# Side-chain replacements in a minibinder against a PepSY-like protein

The surface covered by the binder was a largely hydrophobic stretch of β-strands, bordered by loops and short helices. It belonged to a putative beta-lactamase-inhibitor-like, PepSY-like protein from Filimonas lacunae. All structures and binding effects described here came from computation, not experiment.

Target sequence: MKNLLLCVVLCTGMVSLGHAQFRKIPNDVQDAFYEKYPDAEEAAWKNKEKIYQVSFLLMGIKFTADFDDKGFWLQCAQEIKPEGIPQKVQRSLTKSLYKDWLIKEAFFVIGPDERTEFRILVSRSEVQQRYISFDPEGKMLEDKDRRKV

Starting binder, 64 residues: MRRRRRRRRRRRRRMERRRMLKEMVDEVEEFMEEIAEEGGDEEIIDILIMLKYALIALMPQLSP

Structure prediction before any mutation:
Amino acid sequence: MKNLLLCVVLCTGMVSLGHAQFRKIPNDVQDAFYEKYPDAEEAAWKNKEKIYQVSFLLMGIKFTADFDDKGFWLQCAQEIKPEGIPQKVQRSLTKSLYKDWLIKEAFFVIGPDERTEFRILVSRSEVQQRYISFDPEGKMLEDKDRRKV
Amino acid sequence: MRRRRRRRRRRRRRMERRRMLKEMVDEVEEFMEEIAEEGGDEEIIDILIMLKYALIALMPQLSP
């Protein structure tokens, strides 16, 4: 009766809200991705506020590429293990303000003009996490318009 | 030549370059393991790490 009908309506509404969270990737962005990486395998998309991320495989190596909402490529990254971080970068981190923070994730990032950097996610708690970037020589880079990986 | 045949040749060449890069990455990793087992120098290991990442960086930058 009334309670059962109300439950059905609420469940239908919740399904609609869940569907809105599963946002489609624009055709222009998908076209840009496959144009740049036509041989990519196992593509999986994630929608972030102003960018679209896609993970994919090239020769078994996993990369993540970022595109803006117009389909412009922004960067490409590979997740790396902490022991794969160059010692110069590790030493710079241990001399920084984040020396006591836990390394959660590390990335090798390839940006425009073939610039590369190491981007390290450090954490002091579940709510205090920060990305720190270093160039290949171990110089800490300013956190201006750095993108989250 | 047909456009389809030209596209297949470009794809084959691109895949060959990526495969070669992957083989070079694997060889560098094997060499790093050998150096580490022999108590290798930290500076040499850093050079090899940077070589590996330079090779990896080429892989997603190859033209279609």
């Amino acid at each position: 009766m009334k309670n059962l009908l109300l439950c059905v309506v609420l469940c239908t509404g919740m399904v609609s809200l869940g569907h809105a969270q599963f946002r489609k990737i624009p055709n222009d962005v998908q076209d840009a991705f496959y144009e740049k990486y036509p041989d990519a395998e196992e593509a999986a998309w994630k929608n972030k506020e102003k960018i679209y991320q896609v993970s994919f495989l090239l020769m078994g190596i996993k990369f993540t590429a970022d595109f803006d909402d117009k389909g412009f490529w922004l960067q490409c990254a590979q997740e790396i293990k902490p022991e794969g971080i160059p010692q110069k970068v590790q030493r710079s981190l241990t001399k920084s303000l984040y020396k006591d923070w836990l390394i959660k994730e590390a990335f090798f990032v390839i940006g425009p003009d073939e610039r590369t950097e190491f981007r390290i996610l450090v954490s002091r708690s579940e709510v205090q996490q920060r990305y720190i970037s270093f160039d290949p020589e171990g110089k800490m880079l300013e956190d201006k318009d750095r993108r989250k990986v | 030549m047909r456009r389809r045949r030209r596209r297949r040749r470009r794809r084959r060449r691109r895949m060959e370059r990526r495969r070669m890069l992957k083989e070079m990455v694997d060889e560098v990793e094997e060499f790093m393991e050998e150096i580490a087992e022999e108590g290798g120098d930290e500076e040499i290991i850093d050079i090899l790490i940077m070589l590996k990442y330079a090779l990896i960086a080429l892989m997603p930058q190859l033209s279609p």

The binder's second helix lay across target Phe63, Phe108, Ile110 and Phe118, reaching Pro86 and Gln87 at one edge. Its arginine-rich first helix met target Asp39, Leu58 and Met59. Each round was built on and compared with the reference, the best design up to that point. Replacements were always made in the binder.

## 1. Positions 19, 22 and 53

Under tryptophan in place of Arg19, isoleucine in place of Lys22 and phenylalanine in place of Tyr53, the predicted interface became far weaker. No reliable binding mode emerged. Arg19 and Lys22 had rested on target Met59, while Tyr53 had packed against target Ile80, Phe108 and Phe118 and hydrogen-bonded to the backbone of Gly84. Phenylalanine lacks the hydroxyl for that bond, but its effect could not be separated from the other replacements.

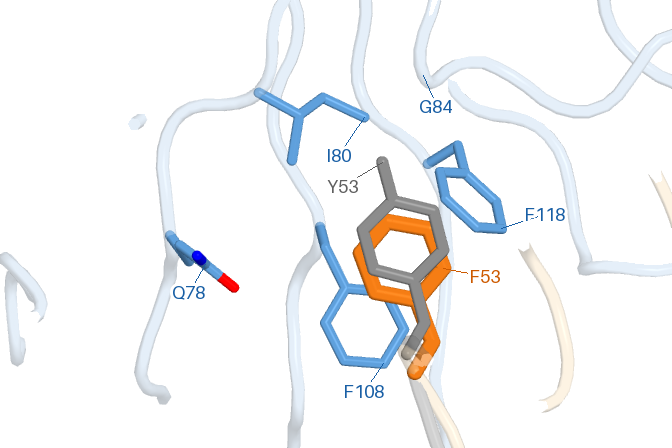
Phenylalanine in place of Tyr53 near target Ile80, Gly84, Phe108 and Phe118, with the old side chain gray, the new one orange and target residues blue. The close-ups each come from a single predicted structure, whose polar contacts are dashed; the description keeps to bonds found in a majority of the models.

## 2. Position 46

The variant with glycine in place of Asp46 showed greatly reduced predicted binding. It could not be placed on the target with confidence. Asp46 had touched target Pro86 and Gln87 and hydrogen-bonded to the backbone of Gln87 and Lys88. Glycine offers no side chain for such bonds and may also have loosened the helix.

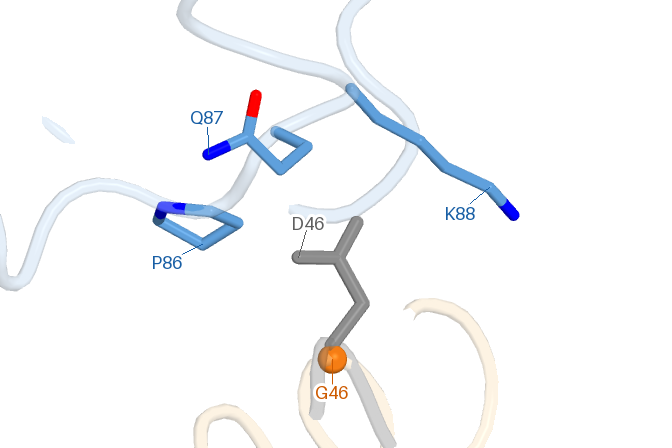
Glycine in place of Asp46, overlaid on the earlier pose beside target Pro86, Gln87 and Lys88.

## 3. Position 53

With serine in place of Tyr53, the binder appeared to fall far short of the reference in predicted binding. Its position on the target became uncertain. Serine retains a hydroxyl, but is probably too short either to reach target Gly84 or to fill the space among Ile80, Phe108 and Phe118. This lone replacement suggested that Tyr53 was an anchor.

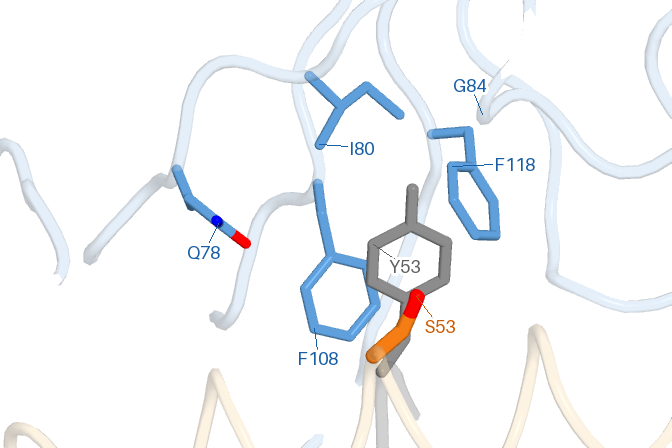
Serine in place of Tyr53, overlaid on the earlier pose near target Ile80, Gly84, Phe108 and Phe118.

## 4. Positions 14, 42 and 53

Methionine in place of Arg14, aspartate in place of Glu42 and arginine in place of Tyr53 amounted to a large downgrade in predicted binding. No dependable pose was found. Arg14 had formed a salt bridge with target Asp39, and Glu42 with target Arg91. Methionine cannot pair charges, aspartate has less reach, and arginine brings charge to a hydrophobic patch, so any of them could have contributed.

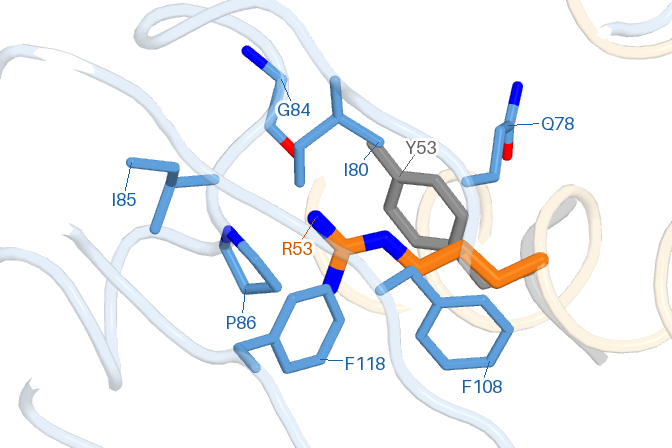
Arginine in place of Tyr53, overlaid on the earlier pose near target Ile80, Pro86, Phe108 and Phe118.

## 5. Positions 22, 46 and 61

Under glutamate in place of Lys22, phenylalanine in place of Asp46 and glutamate in place of Gln61, the modelled interface weakened sharply. The binder had no trustworthy placement. Phenylalanine cannot reproduce the hydrogen bonds of Asp46, and the glutamates put negative charge where Lys22 had met target Met59 and Ile61, and Gln61 had met target Ile110. Their separate effects were unresolved.

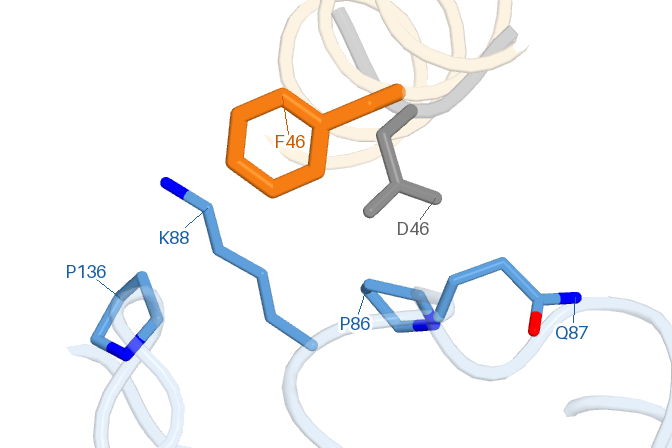
Phenylalanine in place of Asp46, overlaid on the earlier pose near target Pro86, Gln87, Lys88 and Pro136.

## 6. Position 46

The variant with glutamine in place of Asp46 showed much poorer predicted binding. Again the pose was unreliable. Glutamine can hydrogen-bond, but it is longer and uncharged. In this starting design, the hold on the backbone of target Gln87 and Lys88 may have depended on aspartate's compact carboxylate.

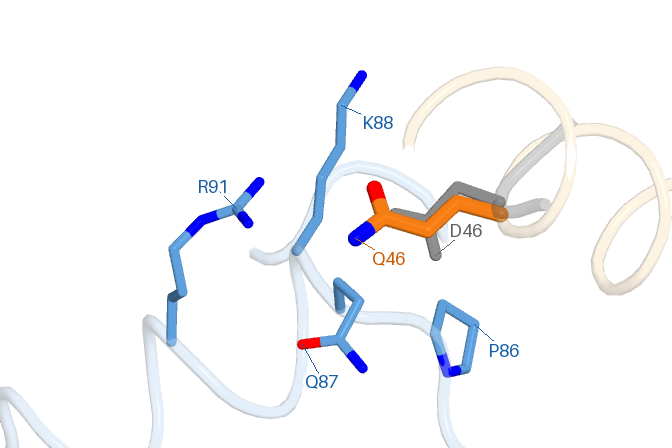
Glutamine in place of Asp46, overlaid on the earlier pose near target Pro86, Gln87, Lys88 and Arg91.

## 7. Position 19

With aspartate in place of Arg19, the binder was predicted to underperform the reference. Arg19 had leaned on target Met59, whereas aspartate made no lasting contact. Binder Gln61 gained contacts with target Tyr37, Pro38 and Asp39, but binder Met15 left target Asp39, and binder Met59 left target Leu58 and Ile61. A short, negative side chain may have shifted the binder on this edge, which carries an acidic residue of its own.

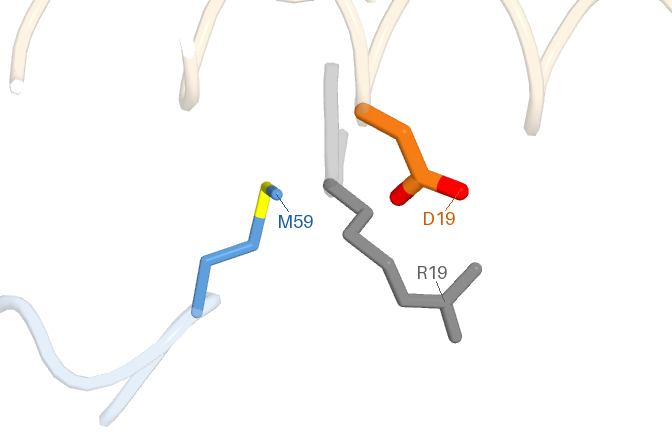
Aspartate in place of Arg19 near target Met59.

## 8. Positions 46, 53 and 56

Glutamate in place of Asp46, proline in place of Tyr53 and valine in place of Ile56 made for a severe downgrade in predicted binding. No convincing complex resulted. Proline removed the aromatic ring and could have kinked the helix. Valine shortened a side chain that had touched target Phe63 and Gln78, and glutamate lengthened the one facing target Gln87. No single cause could be assigned.

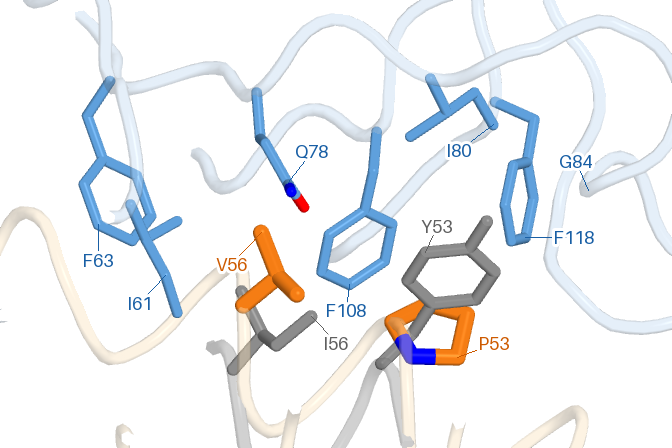
Proline in place of Tyr53 and valine in place of Ile56, overlaid on the earlier pose near target Phe63, Gln78, Ile80 and Phe108.

## 9. Positions 53, 60 and 64

Under serine in place of Tyr53, tryptophan in place of Pro60 and valine in place of Pro64, the computed interface became much weaker. The binding mode was undetermined. Pro60 had sat against target Tyr37, Phe63 and Cys76, and Pro64 against target Pro38. Tryptophan may have been too bulky, but serine alone had caused a similar loss in round 3, so little could be learned about the other positions.

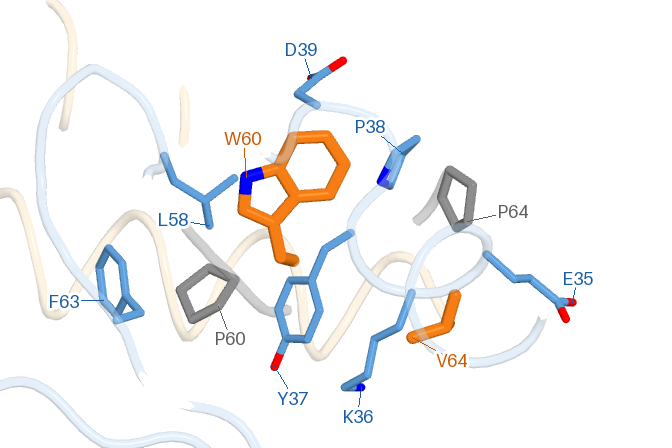
Tryptophan in place of Pro60 and valine in place of Pro64 near target Tyr37, Pro38, Leu58 and Phe63.

## 10. Position 59

The variant with isoleucine in place of Met59 showed greatly improved predicted binding. It became the reference. Binder Met59 had touched target Leu58, Met59 and Ile61. Isoleucine kept Leu58 and Met59, while binder Ile56 took up the contact with Ile61. Binder Arg14 also reached target Pro38, and binder Pro60 reached target Phe56, although contacts elsewhere with target Cys76, Pro86 and Phe108 lapsed.

A stiffer, branched side chain may have seated the helix better on these hydrophobic residues. The contacts alone did not explain so large a gain.

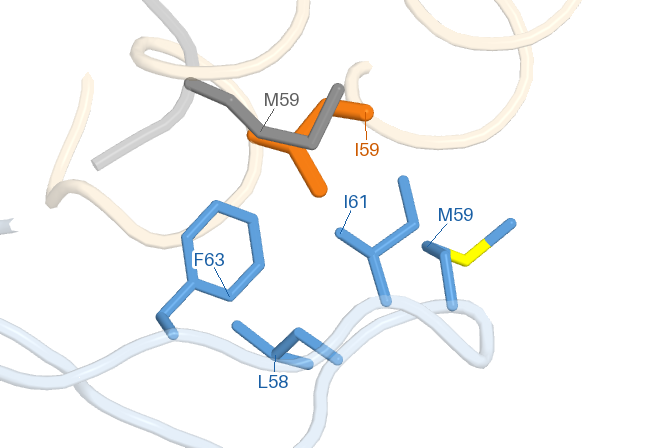
Isoleucine in place of Met59 near target Leu58, Met59, Ile61 and Phe63.

## 11. Positions 15, 60 and 61

With phenylalanine in place of Met15, valine in place of Pro60 and asparagine in place of Gln61, the binder was predicted to outbind the reference. All were carried forward. Phe15 packed against target Asp39 and Met59, which methionine had only grazed. Pro60 had touched target Tyr37, Phe56 and Phe63, whereas Val60 packed on Phe63, Cys76 and Ile110 and hydrogen-bonded through its own backbone to Tyr37. Asn61, like the glutamine before it, made only glancing contact.

Binder Arg11 and Arg14 gained hydrogen bonds to the backbone of target Pro38 and Glu35, respectively. Binder Arg14 and Arg18 lost their salt bridges to target Asp39, and binder Asp46 lost its bond to target Lys88. Fuller hydrophobic packing and the removal of a helical proline plausibly helped, though no replacement was tested alone.

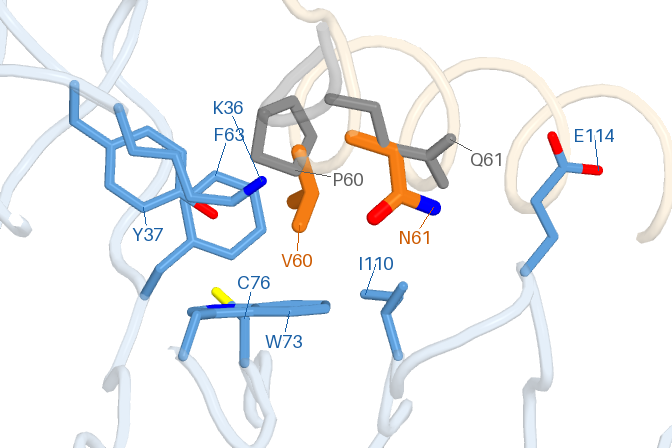
Valine in place of Pro60 and asparagine in place of Gln61 near target Tyr37, Phe63, Cys76 and Ile110, with the old binder overlaid on the new pose.

## 12. Positions 15, 42 and 57

Tyrosine in place of Phe15, lysine in place of Glu42 and valine in place of Ala57 were together about neutral for predicted binding. They were not kept. Tyr15 retained target Asp39 and Met59, and Lys42 exchanged packing on target Gln87 for a hydrogen bond from its own backbone. Val57 added target Glu114 to Phe108 and Ile110, while binder Arg18 left target Tyr37 and binder Tyr53 left target Pro86. Tolerance of a charge reversal suggested that position 42 contributed little here.

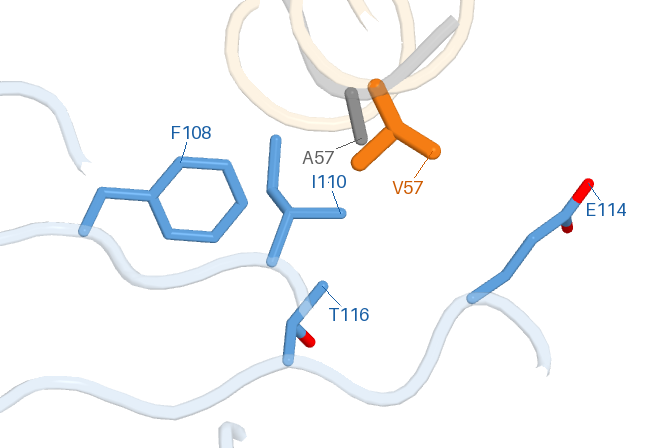
Valine in place of Ala57 near target Phe108, Ile110, Glu114 and Thr116.

## 13. Positions 4, 46 and 64

Under glycine in place of Arg4, glutamine in place of Asp46 and valine in place of Pro64, the predicted interface was neither stronger nor weaker. The reference stood. Neither new residue at 4 or 64 engaged the target, and Pro64 had merely brushed target Glu35. Gln46 preserved aspartate's packing and backbone hydrogen bond at target Gln87. The contrast with round 6 suggested that the improved binder depended less on aspartate, whose bond to target Lys88 had already gone.

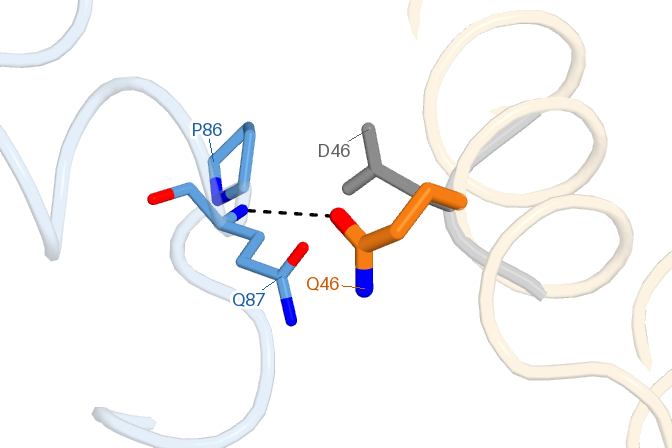
Glutamine in place of Asp46 beside target Pro86 and Gln87.

## 14. Positions 19, 42 and 64

The variant with asparagine in place of Arg19, aspartate in place of Glu42 and serine in place of Pro64 showed essentially unchanged predicted binding. It was not adopted. Asn19 skimmed target Met59, as arginine had in the reference. Asp42 only just reached target Gln87, where glutamate had packed, and Ser64 lost the faint contact with target Glu35. These positions appeared peripheral.

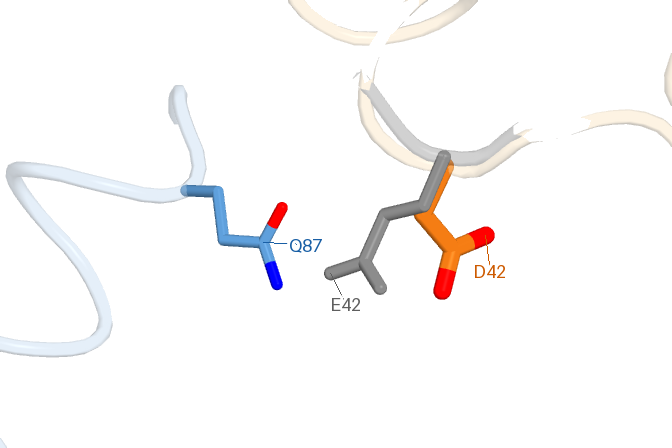
Aspartate in place of Glu42 near target Gln87.

## 15. Positions 11, 46 and 50

With histidine in place of Arg11, glutamine in place of Asp46 and alanine in place of Met50, the binder appeared to match the reference in predicted binding. The reference was retained. His11 still touched target Pro38 but lacked arginine's hydrogen bond there and its salt bridge to Asp39. Binder Arg18 formed that bridge instead, perhaps compensating. Gln46 again held target Gln87, while Ala50 gave up methionine's contacts with target Pro86 and Pro136 at no evident net cost.

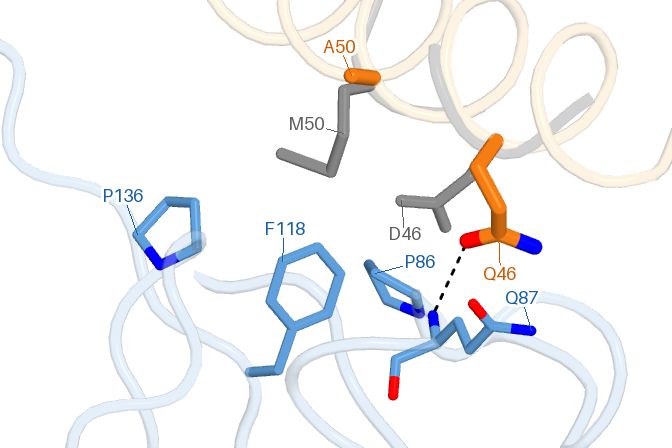
Glutamine in place of Asp46 and alanine in place of Met50 near target Pro86, Gln87, Phe118 and Pro136.

## 16. Positions 22, 46 and 57

Methionine in place of Lys22, glutamate in place of Asp46 and proline in place of Ala57 represented a downgrade in predicted binding. They were discarded. Met22 kept target Met59 and Ile61, Glu46 kept target Gln87 and added Pro86, and Pro57 kept target Phe108 and Ile110. Farther away, binder Arg11 lost its polar bonds to target Pro38 and Asp39, and binder Arg18 moved from target Tyr37 to Asp39. Proline may have distorted the helix, but the local contacts revealed no clear cause.

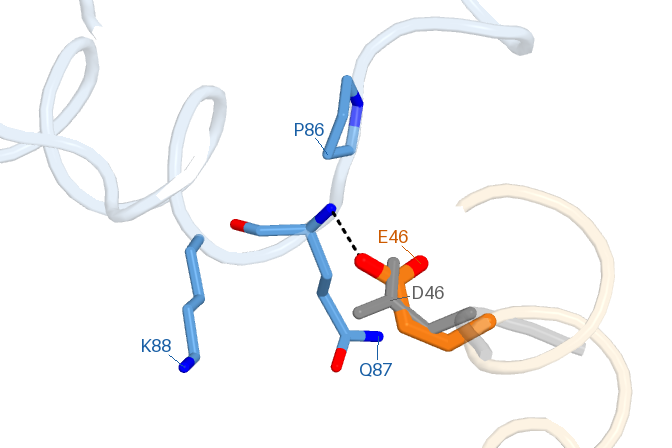
Glutamate in place of Asp46 beside target Pro86, Gln87 and Lys88.

## What the target favored

The best design overall came from round 11 and carried Phe15, Ile59, Val60 and Asn61. Its interface was modelled with confidence, and its predicted binding far exceeded that of the starting binder.

Final sequence: MRRRRRRRRRRRRRFERRRMLKEMVDEVEEFMEEIAEEGGDEEIIDILIMLKYALIALIVNLSP

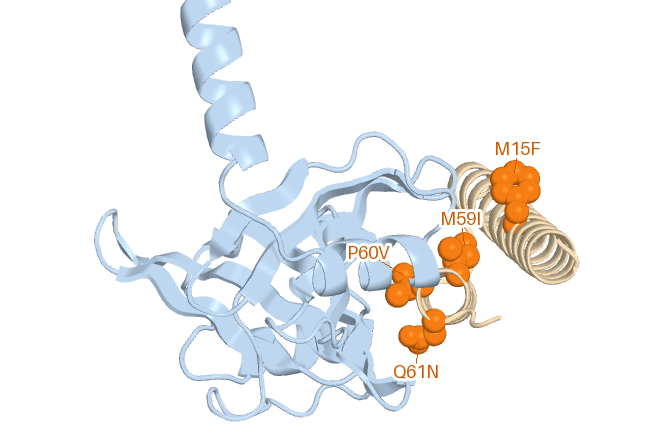
The final complex, with the target pale blue, the binder pale orange and side chains that differ from the start as orange spheres.

The predictions favored a hydrophobic second helix against the target's strands. Binder Tyr53 supplied a ring for target Ile80, Phe108 and Phe118 and a hydrogen bond to Gly84. Compact aliphatic residues completed this face: Ile56 on target Phe63 and Phe108, Ala57 on Phe108 and Ile110, Ile59 on Leu58, and Val60 on Phe63, Cys76 and Ile110. Isoleucine at 59 was the only gain traced to a single replacement.

At the edges, the predictions favored an aromatic residue at binder position 15 and a hydrogen-bonding side chain at 46, with aspartate the safest choice. Binder Arg11, Arg14 and Arg18 bonded to the target backbone between Glu35 and Pro38, and binder Lys22 lay along target Met59 and Ile61. Positions 4, 42, 50 and 64 appeared permissive in the improved binder.

The predictions argued against giving up Tyr53 and against glycine at 46 or aspartate at 19, all tested in the starting design. Proline at 53 or 57 was also suspect, although it was only tried alongside other replacements.